# Fitting a helical minibinder to an R3H domain

A surface that mixes hydrocarbon with polar groups poses a chemical problem: a binder must cover the greasy parts while giving partners to any polar atoms it takes out of water. Such a surface was the site here, on an R3H domain-containing protein from Katanobacteria. The binding effects described were computed from predicted structures, and none was measured.

Target sequence, possibly one domain of the protein: MPKLSRHNNMDLKTIQELQGKVEEILQLMGVSYITPEVSFGDSEAVSVELTVSEDSEEGAGIIIGNHGETLLALEYIVALILNSGSEGEWRRVEVDIDGYRKRREQELSELAHRMAQKALESHQEIHLKPMSPADRRIVHTNLSKITGITTESDGQGRSRHIVIKPE

Starting minibinder, 88 residues: MSEEEKAKALKKFKDFIEALAFLNIAVYKSKYGDDKPPTESQKESMKKLLEGEYLSHKNKMKKKVKDEEFFEELYKFYEDQVDRINRA

In silico complex, binder last:
């Protein structure tokens, strides 16, 4: 592992080695019709863009999974590979396929704004449907930008959800 | 290696192998549906990936760690994930 940090000390060889490892993992998992392209991303993150072969009848859904959970697991695995043996700060990895993460984030942002407006107009609490920790983080971030409401989490485990309260 | 460094390394491995087992099972379920158990051949393919990563990680750590208890815990956790696939 290189001793590179979040200051973009990552060299091209490290990027190519990561891409090769991700390709190997995808092949062994039986999704070789999905190919990764690893590059430098924004804000010192490493970006992995997954592309589905044009000839495949299989879509992106297999690697996305339920609410993106499979894609997030792959992202975590890639991050572990990249940061293996490193004693520097954790280098972030962002994995996306067919723009799924950007669309999901936009969807959750729109949901957050709609439900916040609903809470403000009705003067009542709004309980969002249970969602993954990753999705709750996105919604909470968007809600934190909206004046006139407060938020909290309620429920336990798989029932855990966000509650939007008008001030 | 210090006890703190060994614990950190062990946690990294546990996180990795657990995520890999999850990913294998999730991809299978996306391809074939939740109600159809994997065949023994499909389970062997999933386990082959885990085994490769376990052996690679173990061999890398043998150059740095001499603590037998570390490797026993490494193997036990890997074996737990293999069992998870067998029960899929």
């Amino acid at each position: 592992m290189p001793k590179l940090s979040r200051h973009n000390n990552m060299d091209l060889k490290t990027i190519q080695e990561l891409q090769g490892k991700v390709e190997e993992i995808l092949q062994l998992m039986g999704v070789s019709y999905i190919t990764p392209e690893v590059s430098f991303g924004d804000s010192e993150a490493v970006s992995v863009e997954l592309t589905v072969s044009e000839d495949s009848e299989e879509g992106a859904g297999i690697i996305i999974g339920n609410h993106g959970e499979t894609l997030l697991a792959l992202e975590y695995i890639v991050a572990l590979i990249l940061n293996s043996g490193s004693e520097g700060e954790w280098r972030r990895v962002e994995v996306d396929i067919d723009g799924y993460r950007k669309r999901r984030e936009q969807e959750l942002s729109e949901l957050a704004h709609r439900m916040a407006q609903k809470a403000l107009e009705s003067h009542q609490e709004i309980h969002l449907k249970p969602m993954s920790p990753a999705d709750r983080r996105i919604v909470h971030t968007n809600l934190s930008k909206i004046t006139g409401i407060t938020t909290e989490s309620d429920g336990q485990g798989r029932s855990r959800h966000i509650v939007i309260k008008p001030e | 290696m210090s006890e703190e460094e060994k614990a950190k390394a062990l946690k990294k491995f546990k996180d990795f192998i657990e995520a890999l087992a999850f990913l294998n099972i999730a991809v299978y379920k996306s391809k074939y549906g939740d109600d159809k158990p994997p065949t023994e051949s499909q389970k062997e393919s999933m386990k082959k990936l885990l085994e490769g990563e376990y052996l690679s990680h173990k061999n890398k750590m043998k150059k740095k760690v001499k603590d037998e208890e570390f490797f026993e815990e490494l193997y036990k956790f890997y074996e737990d994930q293999v069992d998870r696939i067998n029960r899929a």

The binder's first helix lay across the target's Met29, Ile62 and a helical stretch from Glu69 to Ile81. Its second helix met the target near Lys21 and Leu28. At each step, a script mutated the best design so far, and the variant was compared with that design. Mutations always refer to the binder.

## The hydrophobic face and its borders

Step 1 was Leu20Tyr, in the first helix, where the leucine rested against the target's Ile77. The variant ranked worse and could not be placed reliably on the target. A rigid ring with a polar tip may fit poorly beside this aliphatic surface.

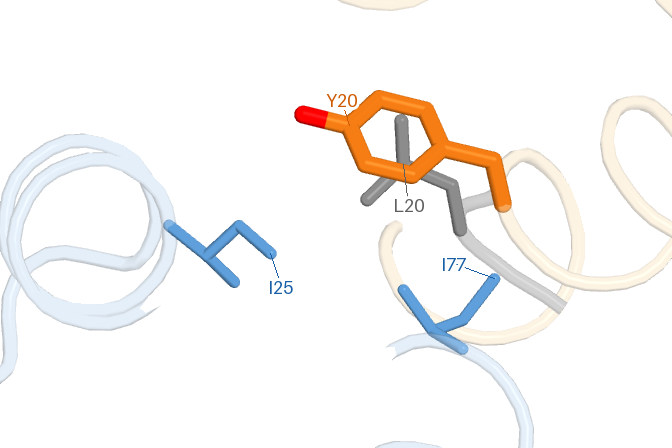
Leu20Tyr near target Ile25 and Ile77, with the old side chain gray, the new one orange and target residues blue, as in the other close-ups. In every panel, a dashed line is a polar contact in that particular model; the text goes by what most predictions agree on, which may be fewer bonds.

Step 2 combined Ser30Arg/Leu49Arg. Ser30 touched the target's Ile62 and hydrogen-bonded to its backbone, while Leu49, on the second helix, covered the target's Leu28 and Met29. The pair came out behind in the prediction, with an uncertain binding geometry. Either long, charged side chain could have been hard to accommodate against nonpolar neighbors.

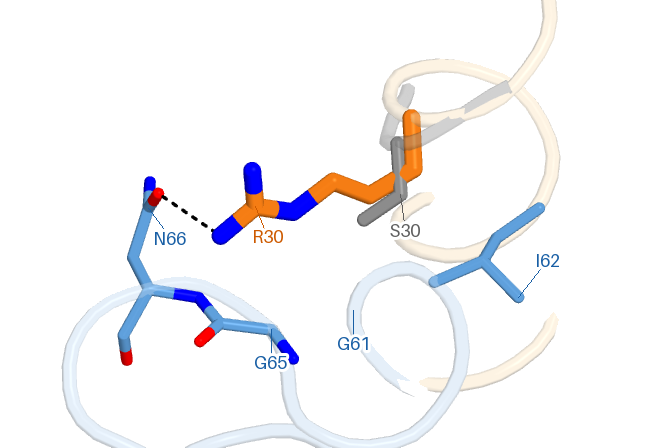
Ser30Arg near target Gly61, Ile62, Gly65 and Asn66.

Step 3 made Phe22Glu/Leu23Val/Ala26Asp/Glu53His. Phe22 had contacted the target's Glu69 and Ala73, Leu23 its Met29, Thr70, Leu74 and Ile77, and Ala26 its Thr70. Glu53 formed a salt bridge with target Lys21. The modelled interface deteriorated, and no dependable arrangement emerged. Lost hydrophobic bulk, new acids near Glu69 and removal of the bridging carboxylate are all plausible causes.

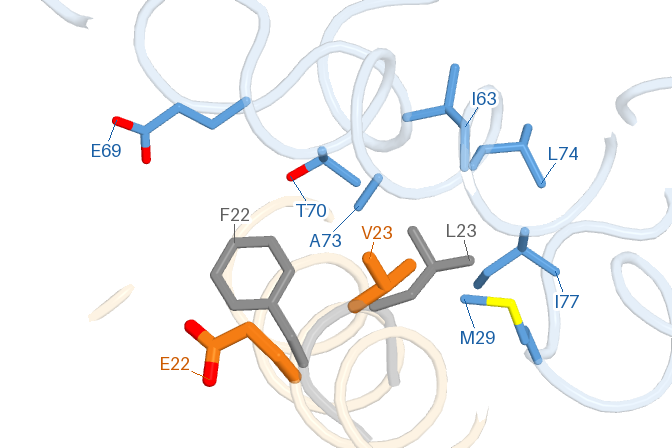
Leu23Val and Phe22Glu superimposed on the earlier pose, near target Met29, Glu69, Ala73 and Leu74.

Step 4, Val27Ala, shortened a side chain that leaned on the target's Met29. This was predicted to destabilize the complex, and the binder's position became doubtful. Valine's methyl groups probably filled space that alanine could not reach.

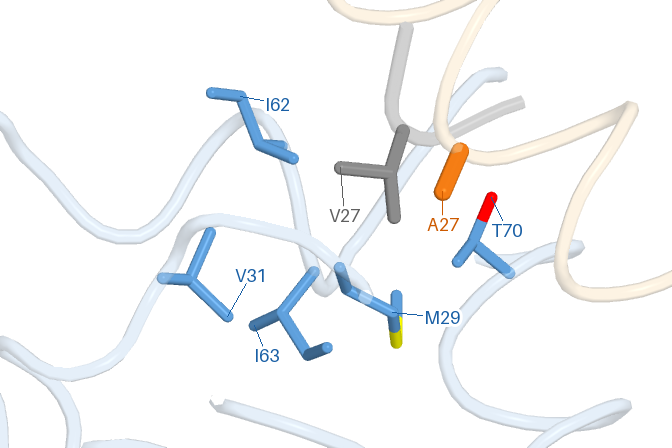
Val27Ala near target Met29, Val31 and Ile62.

Step 5 tested Leu49Arg alone, replacing the leucine over the target's Leu28 and Met29. It ranked worse, again without a trustworthy placement, so the starting design remained the best so far. Stripping water from a charged group is costly, and these target side chains offer no compensating partner. This mutation may account for step 2, leaving the effect of Ser30Arg unknown.

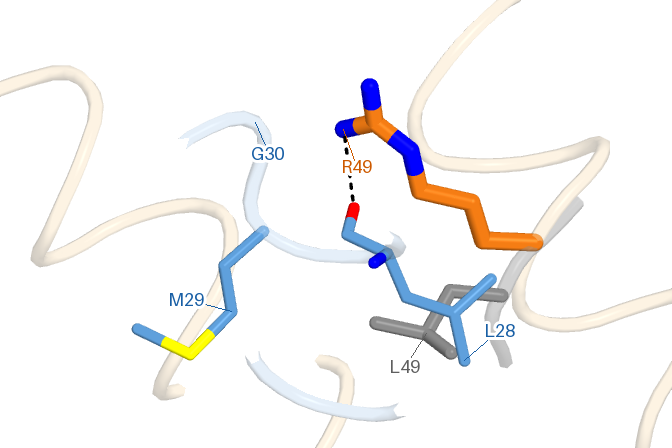
Leu49Arg near target Leu28, Met29 and Gly30.

## Around the target's Thr70 and Ile62

Step 6 paired Ala19Gly/Ala26Leu. Ala19 had touched the target's Tyr76 and Ile77, and Ala26 its Thr70. The modelled interface improved, and both mutations were carried forward. Leu26 reached Glu69 as well as Thr70, Gly19 only grazed Ile77, and the binder's Leu23 lost contact with Thr70. The leucine may have covered enough extra surface to offset these losses, although neither mutation was tested alone.

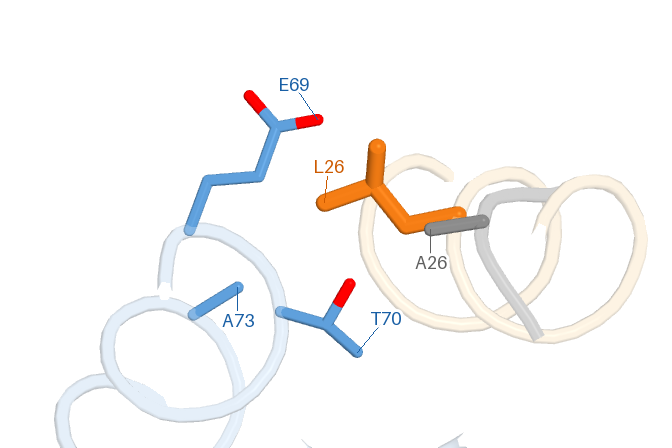
Ala26Leu near target Glu69, Thr70 and Ala73.

In step 7, Val27Leu/Lys31Ile replaced the valine on target Met29 and a lysine that lay against Ile62 and hydrogen-bonded to the backbone of Gly30, in a target loop. The variant was expected to reduce affinity sharply, and its docking was unresolved. Isoleucine has no side-chain donor for that backbone, and leucine might crowd the space that valine occupied.

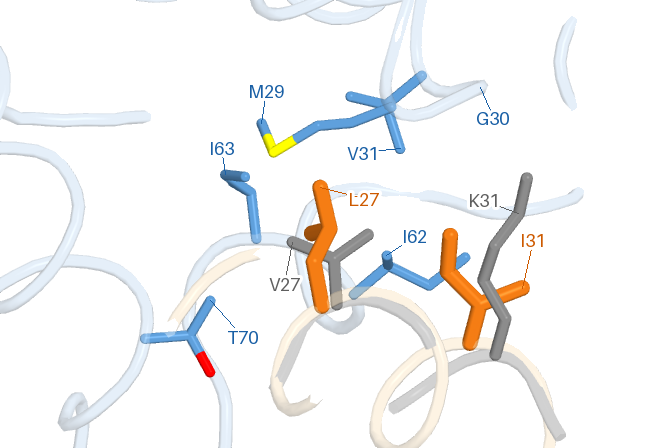
Val27Leu and Lys31Ile overlaid on the earlier pose, near target Met29, Gly30 and Ile62.

Step 8 was Ser30Asn, at the serine that touched the target's Ile62 and bonded to its backbone. It came out far ahead in the prediction and became the best design so far. Asn30 preserved those interactions and added a hydrogen bond to target Thr70. An amide both donates and accepts hydrogen bonds, and this one apparently had the reach to link the two target residues. As the only mutation, it can take the credit.

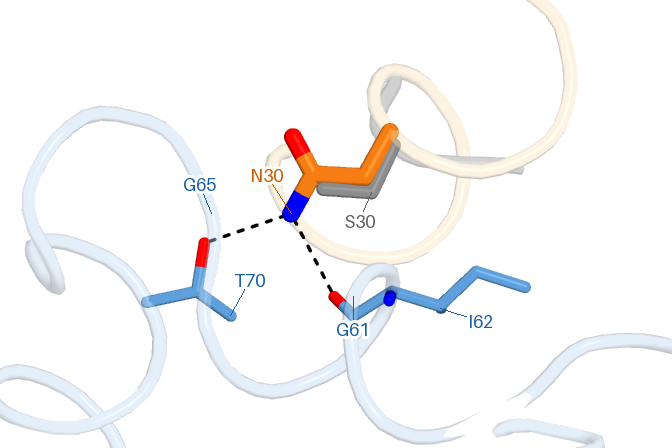
Ser30Asn near target Gly61, Ile62, Gly65 and Thr70.

Step 9 introduced Leu23Ile/Asn30Gln. Leu23 now sat among the target's Met29, Ala73 and Leu74, and Asn30 linked Ile62 with Thr70. The variant ranked far worse, with no credible bound geometry. Chemically similar residues can differ importantly in shape: isoleucine branches nearer the backbone, and glutamine holds its amide one carbon farther out. Either difference could have spoiled a close fit.

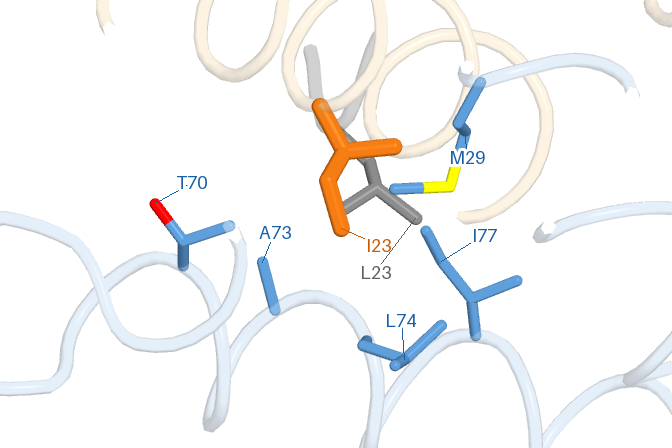
Leu23Ile near target Met29, Ala73 and Leu74.

## The middle of the first helix

Step 10 made Phe22Tyr/Asn24Ile, where Phe22 lay on the target's Ala73 and Asn24 just brushed its Met29. The modelled interface deteriorated greatly. Tyr22 still met Ala73, but Ile24 found no lasting partner. Elsewhere, the binder's Asp15 gained contact with target Leu80, Phe16 lost it, and Lys31 lost its bond to the Gly30 backbone. The helix may have shifted, but these changes do not clearly explain so large a drop.

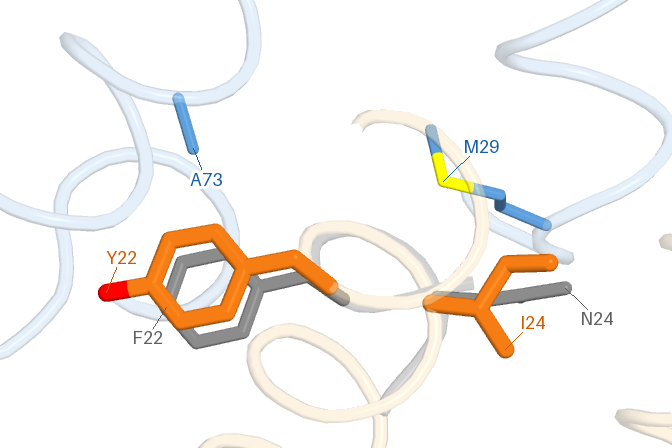
Phe22Tyr and Asn24Ile near target Met29 and Ala73.

Step 11 combined Asp15Phe/Leu23Trp/Leu26Thr/Glu53Trp. Asp15 had skimmed the target's Tyr76 and Leu80, Leu23 met Met29, Ala73 and Leu74, and Leu26 covered Glu69 and Thr70. Glu53 paired with target Lys21, though close to the like-charged Glu24. The set was predicted to destabilize the complex severely, and its arrangement was uncertain. Tryptophan may be too large for the space around position 23, but the other mutations prevent a firm assignment.

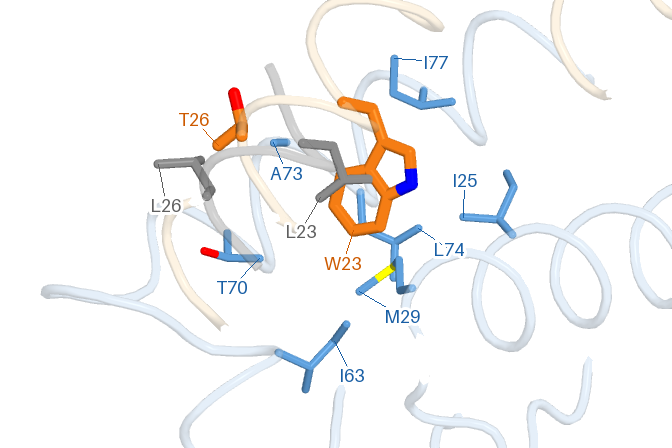
Leu23Trp and Leu26Thr near target Met29, Thr70, Ala73 and Leu74.

Step 12, Leu26Ile/Asn30Leu, altered the leucine over target Glu69 and Thr70 and the asparagine bonded to Ile62 and Thr70. It fell far behind in the prediction and gave no reliable placement. Leucine resembles asparagine in outline but cannot make its side-chain hydrogen bonds, a likely cost. The different branching of Ile26 may also have contributed.

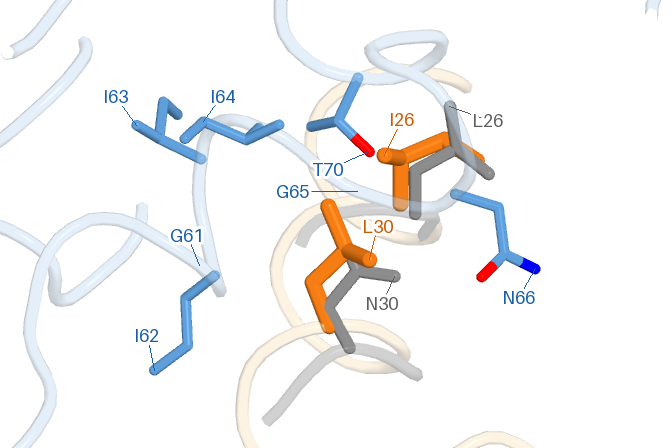
Asn30Leu and Leu26Ile superimposed on the earlier pose, near target Ile62, Gly65 and Thr70.

Step 13 changed only the leucine over the target's Glu69 and Thr70, through Leu26Tyr. A large reduction in affinity was predicted, and the binder's location was left unclear. The site had accepted growth from alanine to leucine, but a long, rigid ring probably exceeded the room available.

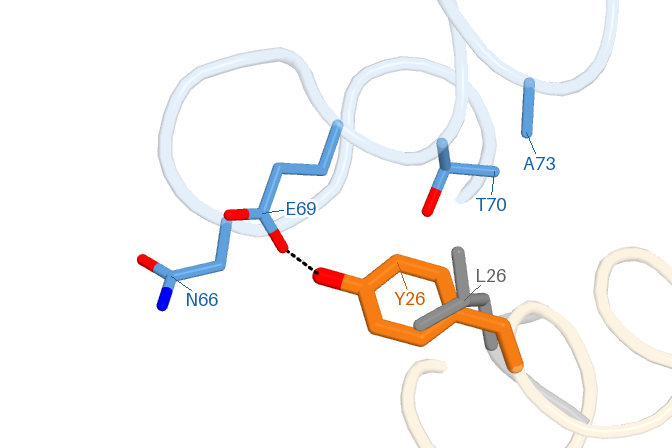
Leu26Tyr near target Asn66, Glu69, Thr70 and Ala73.

Step 14 was Phe16Trp/Leu26Tyr, replacing that same leucine and a phenylalanine nestled against the target's Ile77, Leu80 and Ile81. This too ranked far worse, without a dependable bound structure. Since Leu26Tyr alone had been so costly, the result shows only that Trp16 did not rescue it.

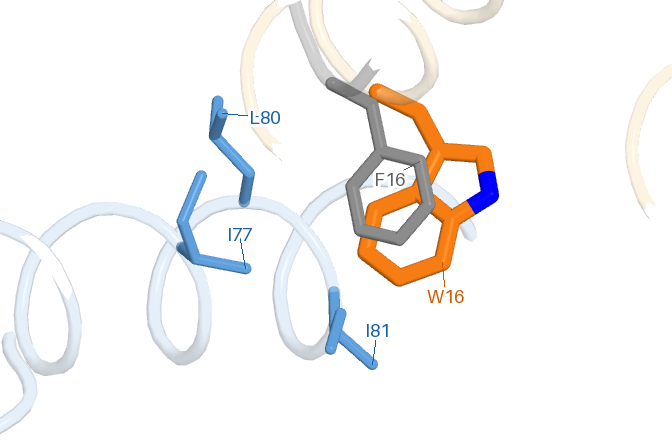
Phe16Trp near target Ile77, Leu80 and Ile81.

## The two ends of the site and the second helix

Step 15 made Lys12Trp/Asn24Thr/Lys31Arg/Leu49Val. Lys12 had hydrogen-bonded to the backbone of target Ser84, and Asn24 lightly touched Met29. Lys31 bonded to the Gly30 backbone and rested on Ile62, while Leu49 now contacted Ile25 and Leu28. The combination was expected to enhance affinity, and all of it was carried forward.

Trp12 lay against the target's Leu80 and Ser84 and bonded to the Leu80 backbone. Arg31 kept the lysine's interactions, adding a hydrogen bond to the Met29 backbone and a salt bridge with Glu58. Val49 covered Leu28 and Met29, Thr24 remained marginal, and the binder's Asp15 gained contact with Leu80. Tryptophan offers a broad nonpolar face with a donor, and arginine can serve several acceptors at once. Both are plausible contributors, but neither was isolated.

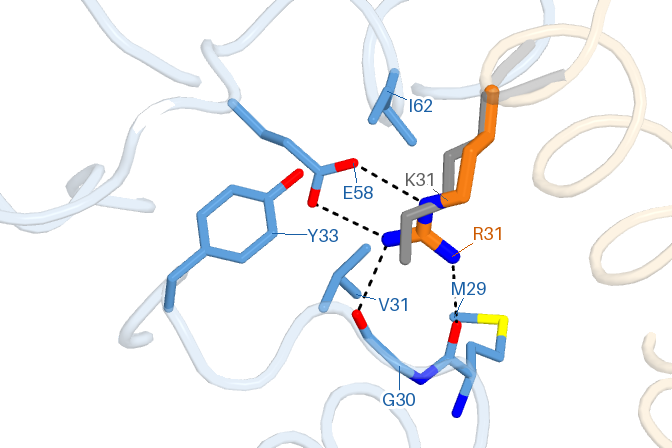
Lys31Arg near target Met29, Gly30, Glu58 and Ile62.

Step 16 paired Glu5Arg/His57Lys. Glu5, early in the first helix, sat near the like-charged target Glu87, and His57, on the second, made glancing contact with target Lys21. The ranking was essentially unchanged, and the pair was not adopted. Arg5 formed a salt bridge with Glu87, and Thr24 settled against Met29, but Lys57 had no stable partner and the binder's Glu53 lost its bridge to Lys21. Gains and losses may have cancelled, or these peripheral charges may matter little.

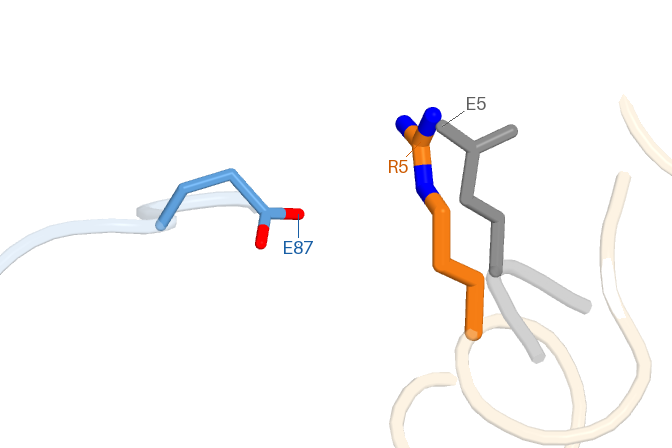
Glu5Arg near target Glu87.

In step 17, Leu20Ala/Asn30Glu replaced a leucine now only skimming the target's Ile25 and Ile77, together with the asparagine linking Ile62 and Thr70. The modelled interface deteriorated sharply. Ala20 still grazed Ile77, and Glu30 touched Ile62 and Gly65, but the asparagine's hydrogen bonds were gone. The binder's Glu53 was also no longer close to target Glu24. A longer, charged side chain unable to donate hydrogen bonds is the likelier cause, though the smaller Ala20 may share responsibility.

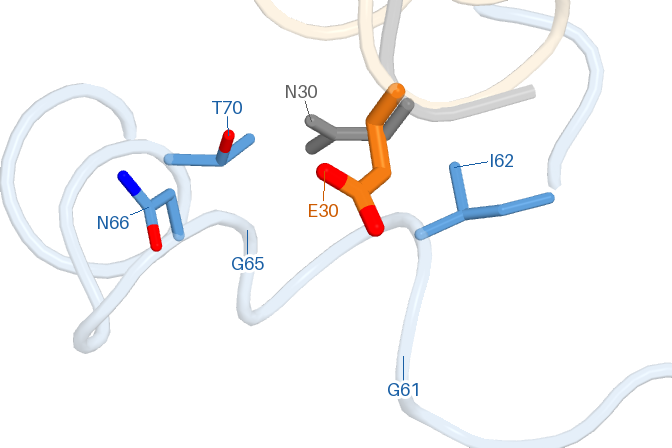
Asn30Glu near target Ile62, Gly65 and Thr70.

Step 18 was Leu55Glu, at a position in the second helix with no persistent target contact. The variant came out about level in the prediction and was not kept. Glu55 did not engage the target either, which probably explains why so large a chemical change mattered so little.

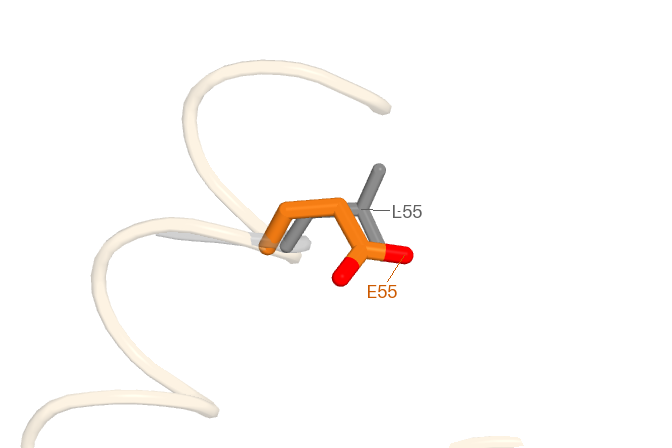
Leu55Glu, with no target residue close enough to be drawn.

## The interface as a whole

The best design overall came from step 15 and carried Lys12Trp/Ala19Gly/Asn24Thr/Ala26Leu/Ser30Asn/Lys31Arg/Leu49Val. It ranked far better than the start, and its interface was predicted with confidence.

Final sequence: MSEEEKAKALKWFKDFIEGLAFLTILVYKNRYGDDKPPTESQKESMKKVLEGEYLSHKNKMKKKVKDEEFFEELYKFYEDQVDRINRA

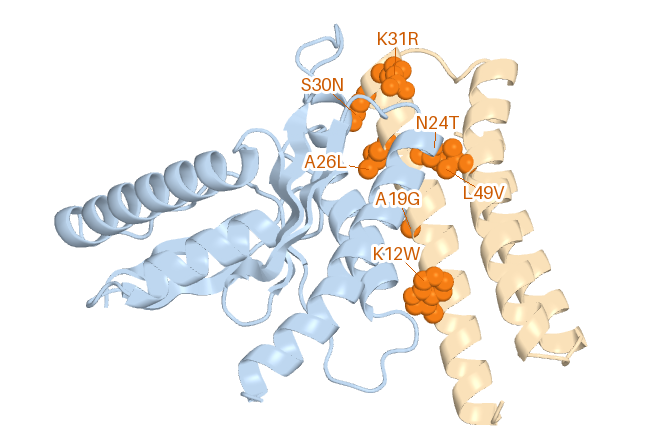
The final complex, with the target pale blue, the binder pale orange and side chains that differ from the start as orange spheres.

The predictions favor a closely fitted nonpolar face on the binder: Phe16 against the target's Ile77 and Ile81, Phe22 on Ala73, Leu23 among Met29, Ala73 and Leu74, Leu26 over Glu69 and Thr70, and Val27 on Met29. Position 49 suits an aliphatic residue, valine or leucine, over target Leu28.

They also favor well-placed polar groups. The clearest case is the binder's Asn30, whose short amide links the target's Ile62 backbone to Thr70. Arg31, reaching the Met29 and Gly30 backbone and Glu58, and Trp12, at Leu80, are supported only as part of a combination. Glu53 supplies an acid for target Lys21, though its own worth was never isolated.

Single mutations argue against tyrosine at binder positions 20 and 26, alanine at 27 and arginine at 49. Combined mutations suggest, less firmly, avoiding any reshaping of Leu23 or replacement of Asn30. The charge changes at positions 5, 55 and 57 brought no predicted gain, so the computed preference is chiefly for snug side chains in the center and matched hydrogen-bond partners beside them.